A patch of greasy side chains with polar and charged groups among them poses a double chemical problem: a binder has to cover the nonpolar surface while leaving each polar group either a partner or access to water. The target here, an anti-sigma factor antagonist from Streptomyces, offers such a site across its helices and loops.

The target sequence is: MSLPQLNVYRRDRLSRTLITLAGEIDLETAPLVSASLCACLYEGVRTIDVDLTAVTFCDVSGLNAFLRTSEQATRAGGTLRLHHPPRSLRRILTLTGYAFLLNGHPASTDAGTPAPQPPAPQPPAPLSAGPR

The starting minibinder, 66 residues long, is: MTPREYAARRGAAGTLPSFLEASFQFLEELRAEAPSEEEFRRREREAYREMNEVIGEFYRREARAQ

Computed backbone of the complex, before any changes:
Amino acid sequence: MSLPQLNVYRRDRLSRTLITLAGEIDLETAPLVSASLCACLYEGVRTIDVDLTAVTFCDVSGLNAFLRTSEQATRAGGTLRLHHPPRSLRRILTLTGYAFLLNGHPASTDAGTPAPQPPAPQPPAPLSAGPR
Amino acid sequence: MTPREYAARRGAAGTLPSFLEASFQFLEELRAEAPSEEEFRRREREAYREMNEVIGEFYRREARAQ
């Protein structure tokens, strides 16, 4: 009985997307994280929130995936923010200069050229996968 | 040819932040120079394994210094 080592769930609202990850982020699964986040940016999403509450382990390959996506989001005028990192990731973030990933910091604010304009807004689909 | 060697040559092996920064730079150079995607992934796996080991070494050293 093989279970996936990492599950990815996506919920979209207007210009924001919540990505919920569950399982372990390591060399085998980090590419799925990168692909999922990059797809959001390619589609024009500007704000990505990553919920790590159900992530039990994240190593340096996962850190690199988040760092590269944060750089891409910032260049597009958006943000990437991590929520509830596992102890393994939080410890790295605390000991390095990468703690900004927890704050959604920063969007590029000093450029006179804004990011590409989003298409006209559409009503969001009802949220059916996330009862509280 | 390893993250340790690369970081050491750059004087970056003494702290975790400098080691990680150098190691990510090493990975960028490795991707640019690898003869194929398959070979890059193989070498990337080895690099990440060593980086995780070095991170563990820094954690143990930090705990002892407390």

The binder faces the site with its second and third helices. All structures and effects on binding described here come from computer modelling, and none has been measured. Each variant is made from the working design, meaning the best one so far, and is compared with it. Replacements are always in the binder.

What does Met51Gly do in the third helix? The predicted effect is strongly negative. The methionine rests against target Val60, whereas the glycine variant cannot be placed on the target with confidence. Glycine removes the nonpolar side chain and also makes a helix more flexible, so both lost packing and a looser fold are plausible causes.

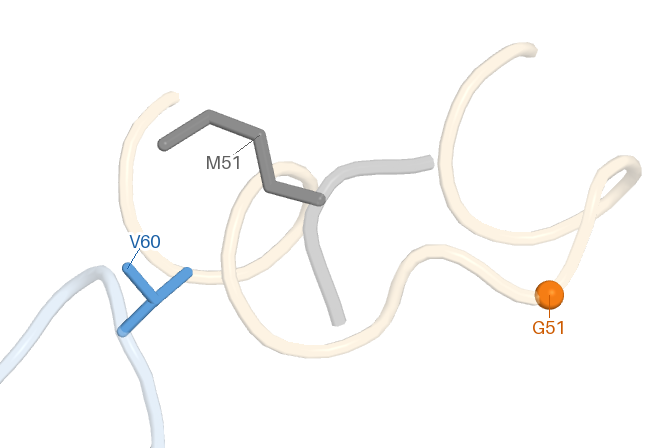
Met51Gly is shown near target Val60, with the old side chain in gray, the new residue in orange and the target residue in blue. These views use one predicted model apiece and draw its polar contacts as dashes; the text follows the consensus of the predictions, so the two can differ.

How does Leu20Pro fare in the second helix? Predicted affinity decreases sharply. The leucine only grazes target Val60, Leu63, Ile92, Thr96 and Tyr98, yet with proline no reliable binding arrangement emerges. Proline lacks the backbone NH needed for helical hydrogen bonding and may distort this stretch, besides withdrawing a side chain that faces a nonpolar surface.

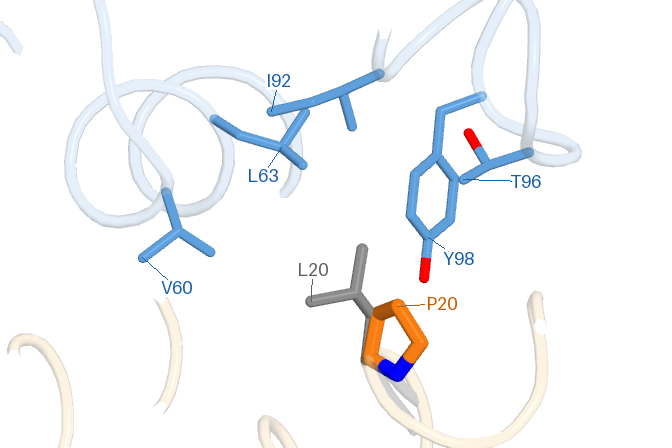
Leu20Pro is shown with target Val60, Leu63, Ile92, Thr96 and Tyr98.

What follows from combining Arg45Phe and Ile55Met in the third helix? The pair is computed to be unfavorable. Phenylalanine lies against target Leu27, as arginine does, and methionine keeps the isoleucine's contact with target Val60 while also reaching Ile92. These contacts do not explain the decline, and neither replacement can be blamed separately.

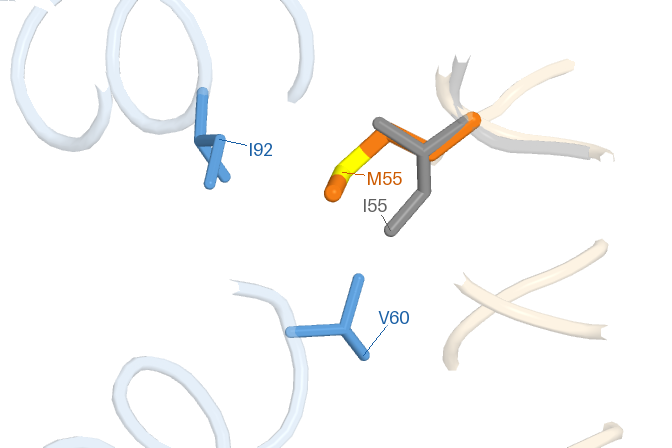
Ile55Met is shown beside target Val60 and Ile92.

How does the interface respond to Phe24Leu in the second helix? The modelled interface deteriorates severely. The phenylalanine sits among target Val60, Leu63, Asn64, Leu67 and Tyr98, and with leucine the binder's placement becomes uncertain. Leucine is also hydrophobic, but it is smaller and branched, which suggests that this surface needs the breadth of a flat ring.

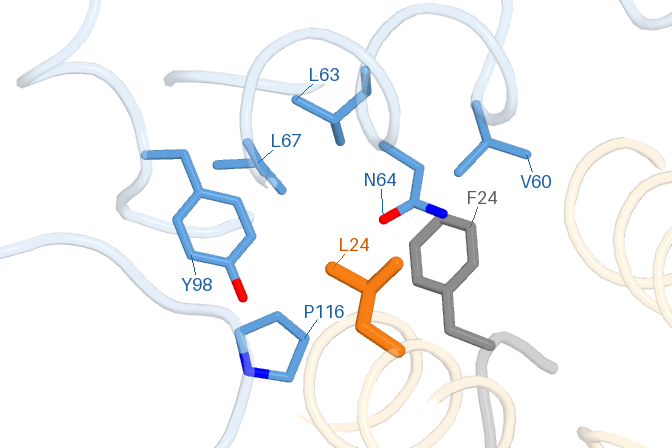
Phe24Leu appears among target Val60, Leu63, Asn64, Leu67 and Tyr98.

What happens when Leu16Ile accompanies Phe24His on that helix? The predicted effect is very negative. In the working design, Leu16 covers target Leu95 and Thr96 while Phe24 occupies the patch around target Leu63 and Leu67; the variant yields no dependable complex. Isoleucine branches closer to the backbone, and histidine has a smaller, more polar ring. Either could spoil the fit, but their effects are not separated.

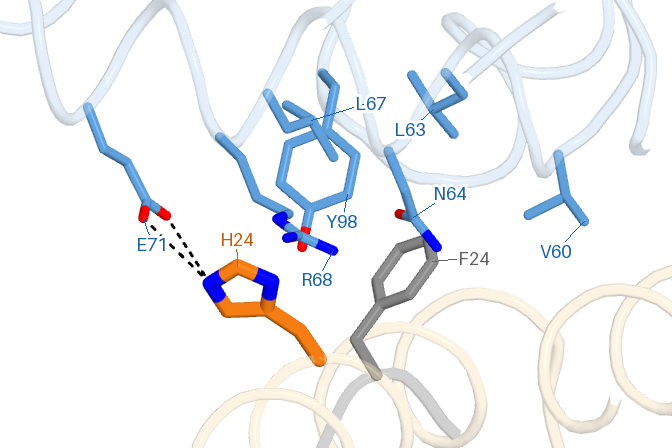
Phe24His is drawn with target residues including Val60, Leu63, Asn64, Leu67 and Tyr98.

What difference does Phe24Tyr make? Predicted affinity decreases greatly. Tyrosine preserves the ring that lies between target Val60, Leu67 and their neighbors, adding only a hydroxyl, yet the binder no longer has a convincing position on the target. The hydroxyl may lack room, or it may have to shed water without finding a hydrogen-bond partner.

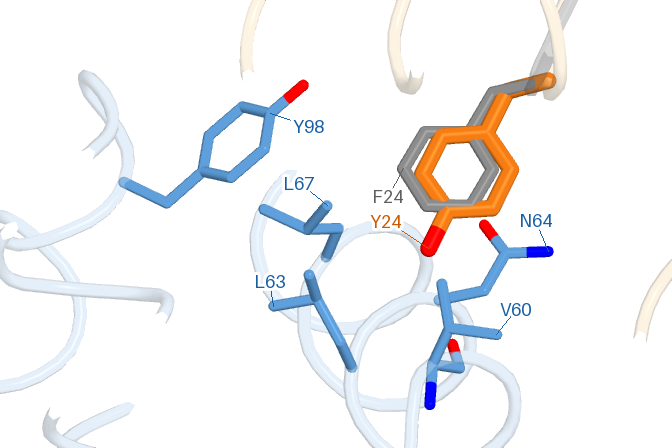
Phe24Tyr is shown against target Val60, Leu63, Asn64, Leu67 and Tyr98.

What is the effect of Tyr48Gly in the third helix? It is computed to be highly unfavorable. The tyrosine spreads over target Leu27, Val60 and Ser61 and forms a hydrogen bond with Asn64, serving both the nonpolar and the polar parts of the site. Glycine has no side chain for either job and may also weaken the helix, which probably explains why no trustworthy bound structure results.

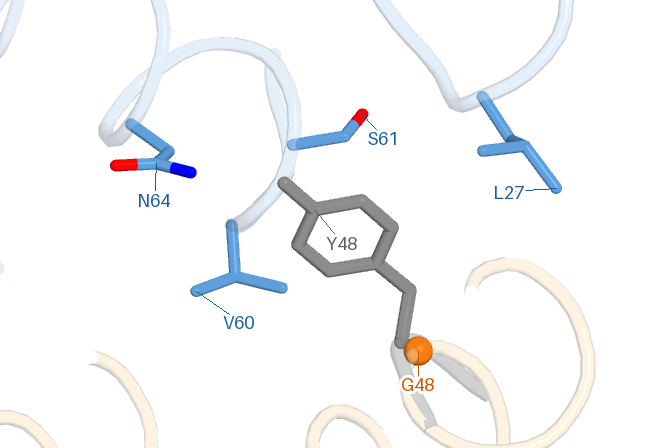
Tyr48Gly is shown with target Leu27, Val60, Ser61 and Asn64.

How do Phe24Lys and Asn52Tyr behave together? The modelled interface deteriorates drastically, leaving no well-defined binding mode. Binder Asn52, in the third helix, nestles against target Asp59 and Val60 and hydrogen-bonds to Asp59 and to the backbone of Val60. A bulky tyrosine is unlikely to reproduce that geometry, while lysine brings a charge to the largely nonpolar surroundings of binder Phe24. Either or both may be responsible.

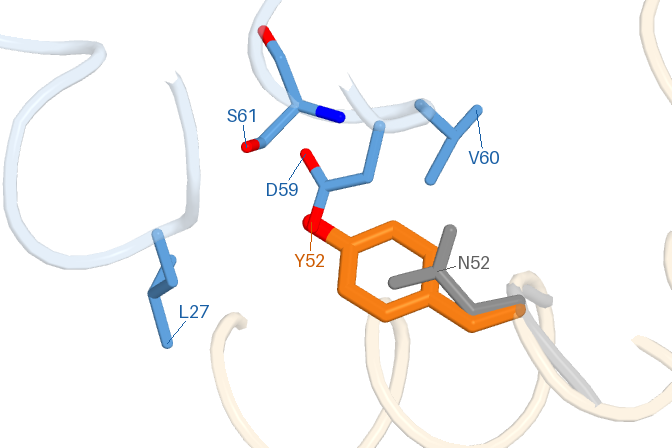
Asn52Tyr appears beside target Leu27, Asp59, Val60 and Ser61.

What does Ile55Thr do in the third helix? Predicted affinity increases. Isoleucine presses against target Val60, whereas the smaller threonine only brushes it, and binder Leu20 now settles against that same valine. Trimming position 55 may let the neighboring helix sit more snugly, so that a lighter contact in one place allows a better one elsewhere. Ile55Thr enters the working design, which until now has been the starting sequence.

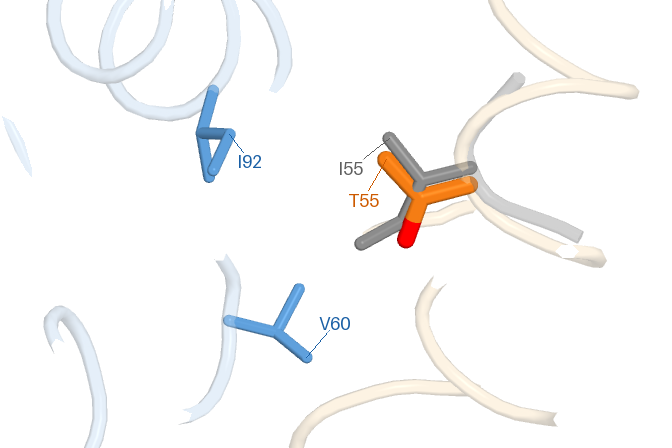
Ile55Thr is shown next to target Val60 and Ile92.

How does Leu16Trp fare in the second helix? The predicted effect is strongly negative. Leucine fits against target Leu95 and Thr96, but the tryptophan variant cannot be positioned reliably. Its large, rigid indole probably needs more space than this end of the site provides.

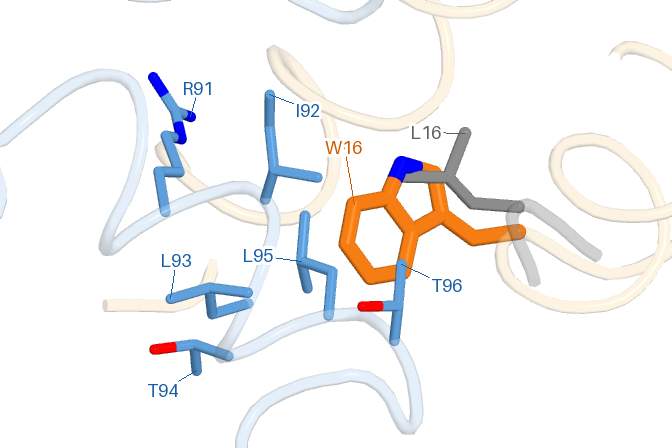
Leu16Trp is drawn alongside the target stretch from Arg91 to Thr96.

What comes of Leu20Tyr, a turn farther along? Predicted affinity decreases steeply. In the working design the leucine leans on target Val60, and with tyrosine there is no credible complex to inspect. A longer side chain with a polar tip may crowd this nonpolar space. Together with the proline result, this suggests a need for a moderately sized, helix-friendly hydrophobic residue.

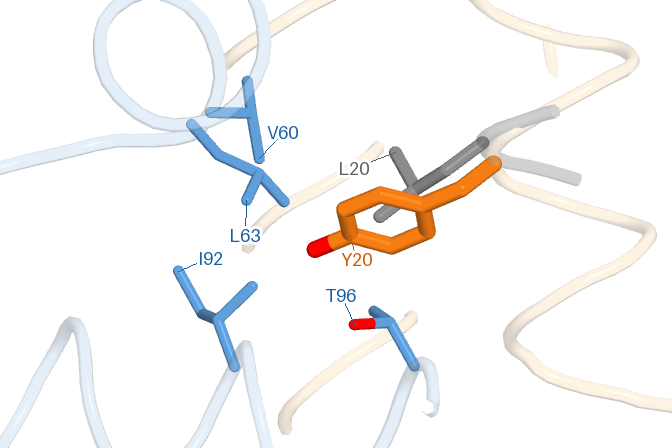
Leu20Tyr is shown with target Val60, Leu63, Ile92 and Thr96.

How does Phe24Gln affect the design? It is computed to be very unfavorable. The ring's packing against target Leu63, Asn64, Leu67 and Tyr98 gives way to a hydrogen bond from glutamine to Asn64, and the binder moves on the target. That polar link apparently cannot repay the loss of broad nonpolar coverage. Every variant at this position is consistent with a preference for phenylalanine's particular shape and lack of polarity.

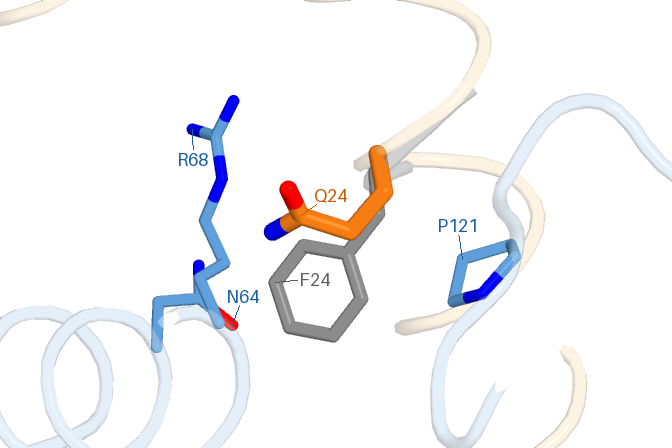
Phe24Gln appears with target Asn64, Arg68 and Pro121.

What happens with Pro17Phe and Leu20Arg, both in the second helix? The modelled interface deteriorates greatly. Beforehand, the proline meets target Thr96 and the leucine meets target Val60; afterward, the binder's location is unresolved. Burying arginine's charge in hydrophobic surroundings is a likely cost, although a contribution from the larger side chain at position 17 cannot be excluded.

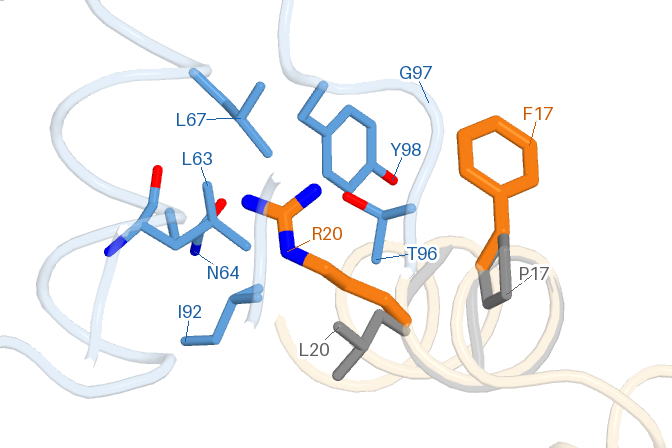
Pro17Phe and Leu20Arg are shown with target residues including Leu63, Ile92, Thr96 and Tyr98.

What is the effect of Glu62Tyr, late in the third helix? Predicted affinity increases greatly. Glutamate makes only glancing contact with target Leu95, while tyrosine lies against both Thr94 and Leu95. An aromatic ring probably suits their methyl groups much better than a water-seeking carboxylate does. Elsewhere, binder Glu44 gains contact with target Leu27, and binder Phe24 loses contact with target Leu63. Glu62Tyr joins Ile55Thr in the working design.

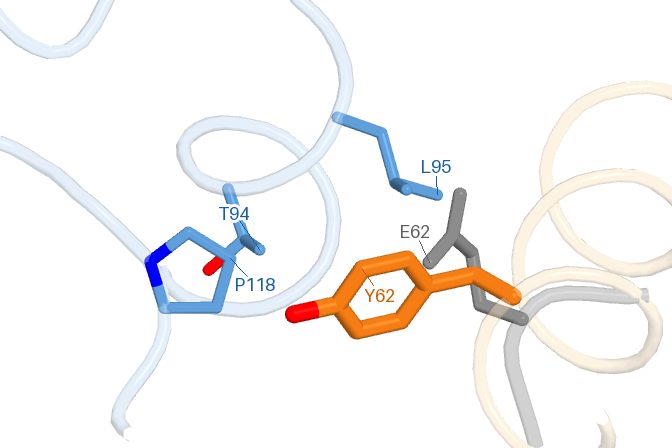
Glu62Tyr is shown beside target Thr94, Leu95 and Pro118.

How do Tyr48Met and Phe58Val fare together on the third helix? The predicted effect is strongly negative. Methionine still covers target Leu27, Val60 and Ser61 but lacks the tyrosine's hydrogen bond to Asn64. Valine makes fuller contact with target Leu95 than the phenylalanine does, while the binder shifts and its Thr55 loses contact with target Val60. The missing hydrogen bond is a reasonable suspect, though the pairing leaves the cause open.

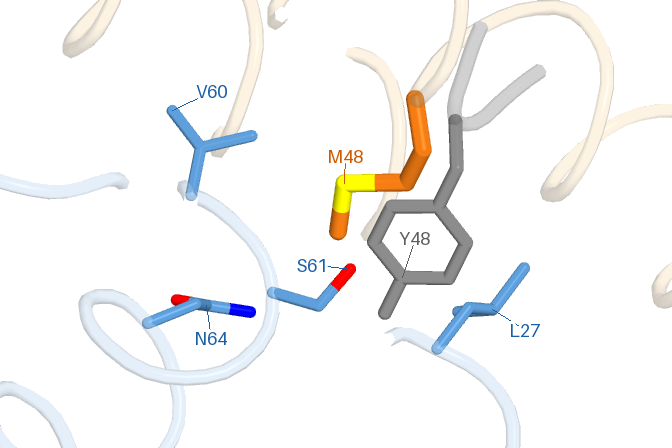
Tyr48Met is drawn with target Leu27, Val60, Ser61 and Asn64.

What follows from Pro17Ala with Glu21Pro in the second helix? The modelled interface improves. In the working design, Pro17 now only skims target Leu95, Thr96 and Tyr98, and Glu21 scarcely reaches target Tyr98. In the variant, alanine rests on Thr96 and the new proline on Tyr98. The binder also repositions, bringing its Thr55 against target Ile92 and giving up a salt bridge between its Arg45 and target Glu28.

Proline rings often pair well with aromatic side chains, and moving the proline may also reshape this part of the helix. Neither replacement earns the credit alone, and both are carried forward.

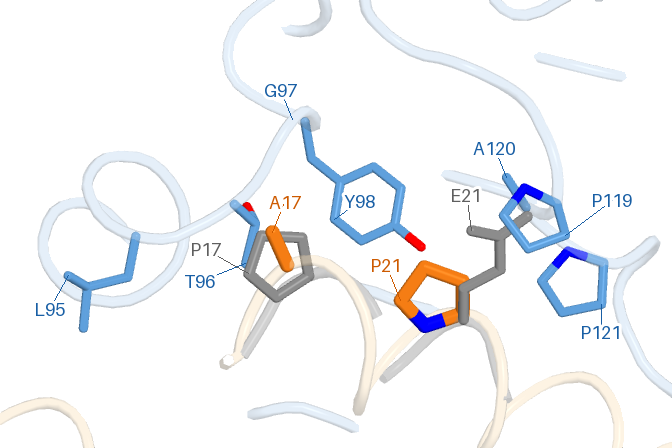
Pro17Ala and Glu21Pro appear with target residues including Leu95, Thr96, Gly97 and Tyr98.

What difference does Ala17Leu make? Predicted affinity is essentially unchanged. Leucine touches target Thr96 just as alanine does, although the binder sits somewhat differently. The extra carbons find no additional packing partner, which suggests that there is room for them but little to gain. The working design retains alanine.

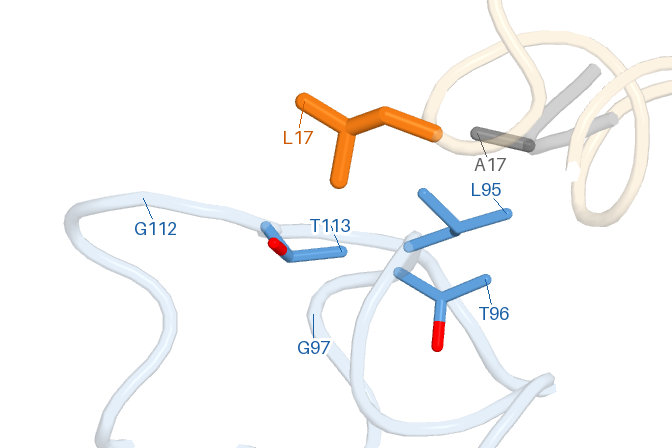
Ala17Leu is shown with target Leu95, Thr96, Gly97, Gly112 and Thr113.

How does the interface respond to Arg31Tyr in the second helix? The replacement is computed to be highly unfavorable. Arginine lies against target Ala125, though close to the like charge of target Arg68, whereas tyrosine finds no lasting contact with the target. The binder shifts, its Tyr48 gaining packing against target Asn64 and its Tyr62 losing contact with target Thr94. Any relief of charge repulsion seems to be outweighed by lost packing and altered seating.

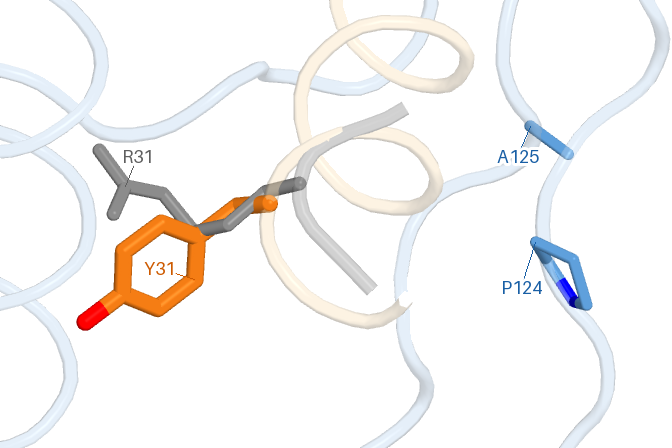
Arg31Tyr is shown near target Pro124 and Ala125.

The best design overall carries Pro17Ala, Glu21Pro, Ile55Thr and Glu62Tyr. Its predicted affinity is far higher than that of the starting design, and its interface is modelled with confidence.

Its sequence is: MTPREYAARRGAAGTLASFLPASFQFLEELRAEAPSEEEFRRREREAYREMNEVTGEFYRRYARAQ

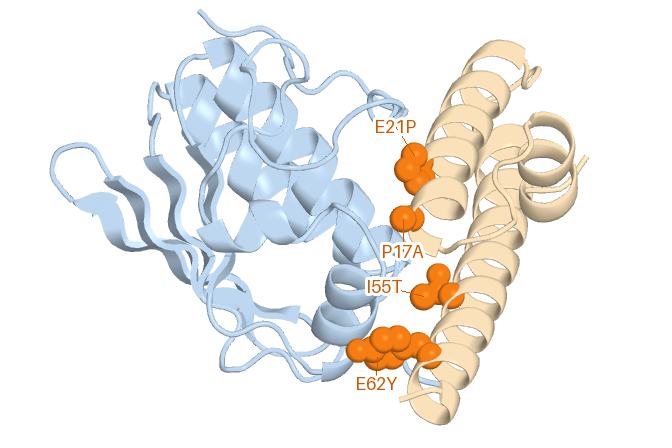
The whole final complex shows the target in pale blue and the binder in pale orange, with side chains that differ from the start as orange spheres.

The predictions favor a binder that surrounds target Val60 with closely fitted side chains. On the binder, that means phenylalanine at 24, leucine at 20 and methionine at 51 for nonpolar packing, with tyrosine at 48 to combine packing with a hydrogen bond to target Asn64. Binder Asn52 supplies hydrogen bonds to target Asp59 and the Val60 backbone, although it is never varied alone. At binder position 55, the smaller threonine is preferred to isoleucine.

Around target Leu95, the favored design uses leucine at 16 and tyrosine rather than glutamate at 62, alongside the unvaried Tyr59. Binder Ala17 and Pro21 are favored as a pair against target Thr96 and Tyr98, with leucine also tolerated at 17. Arginine is preferred to tyrosine at binder position 31, despite the positive charge nearby.

The predictions argue against glycine at binder positions 48 and 51, bulky rings at 16 and 20, proline at 20, and even conservative departures from phenylalanine at 24. Charges at 20 and 24 also look unsuitable, though that evidence comes only from paired replacements. The computed gains come from keeping the central contacts, trimming a side chain beside them, and giving nonpolar surface to positions at the edge that scarcely reach the target.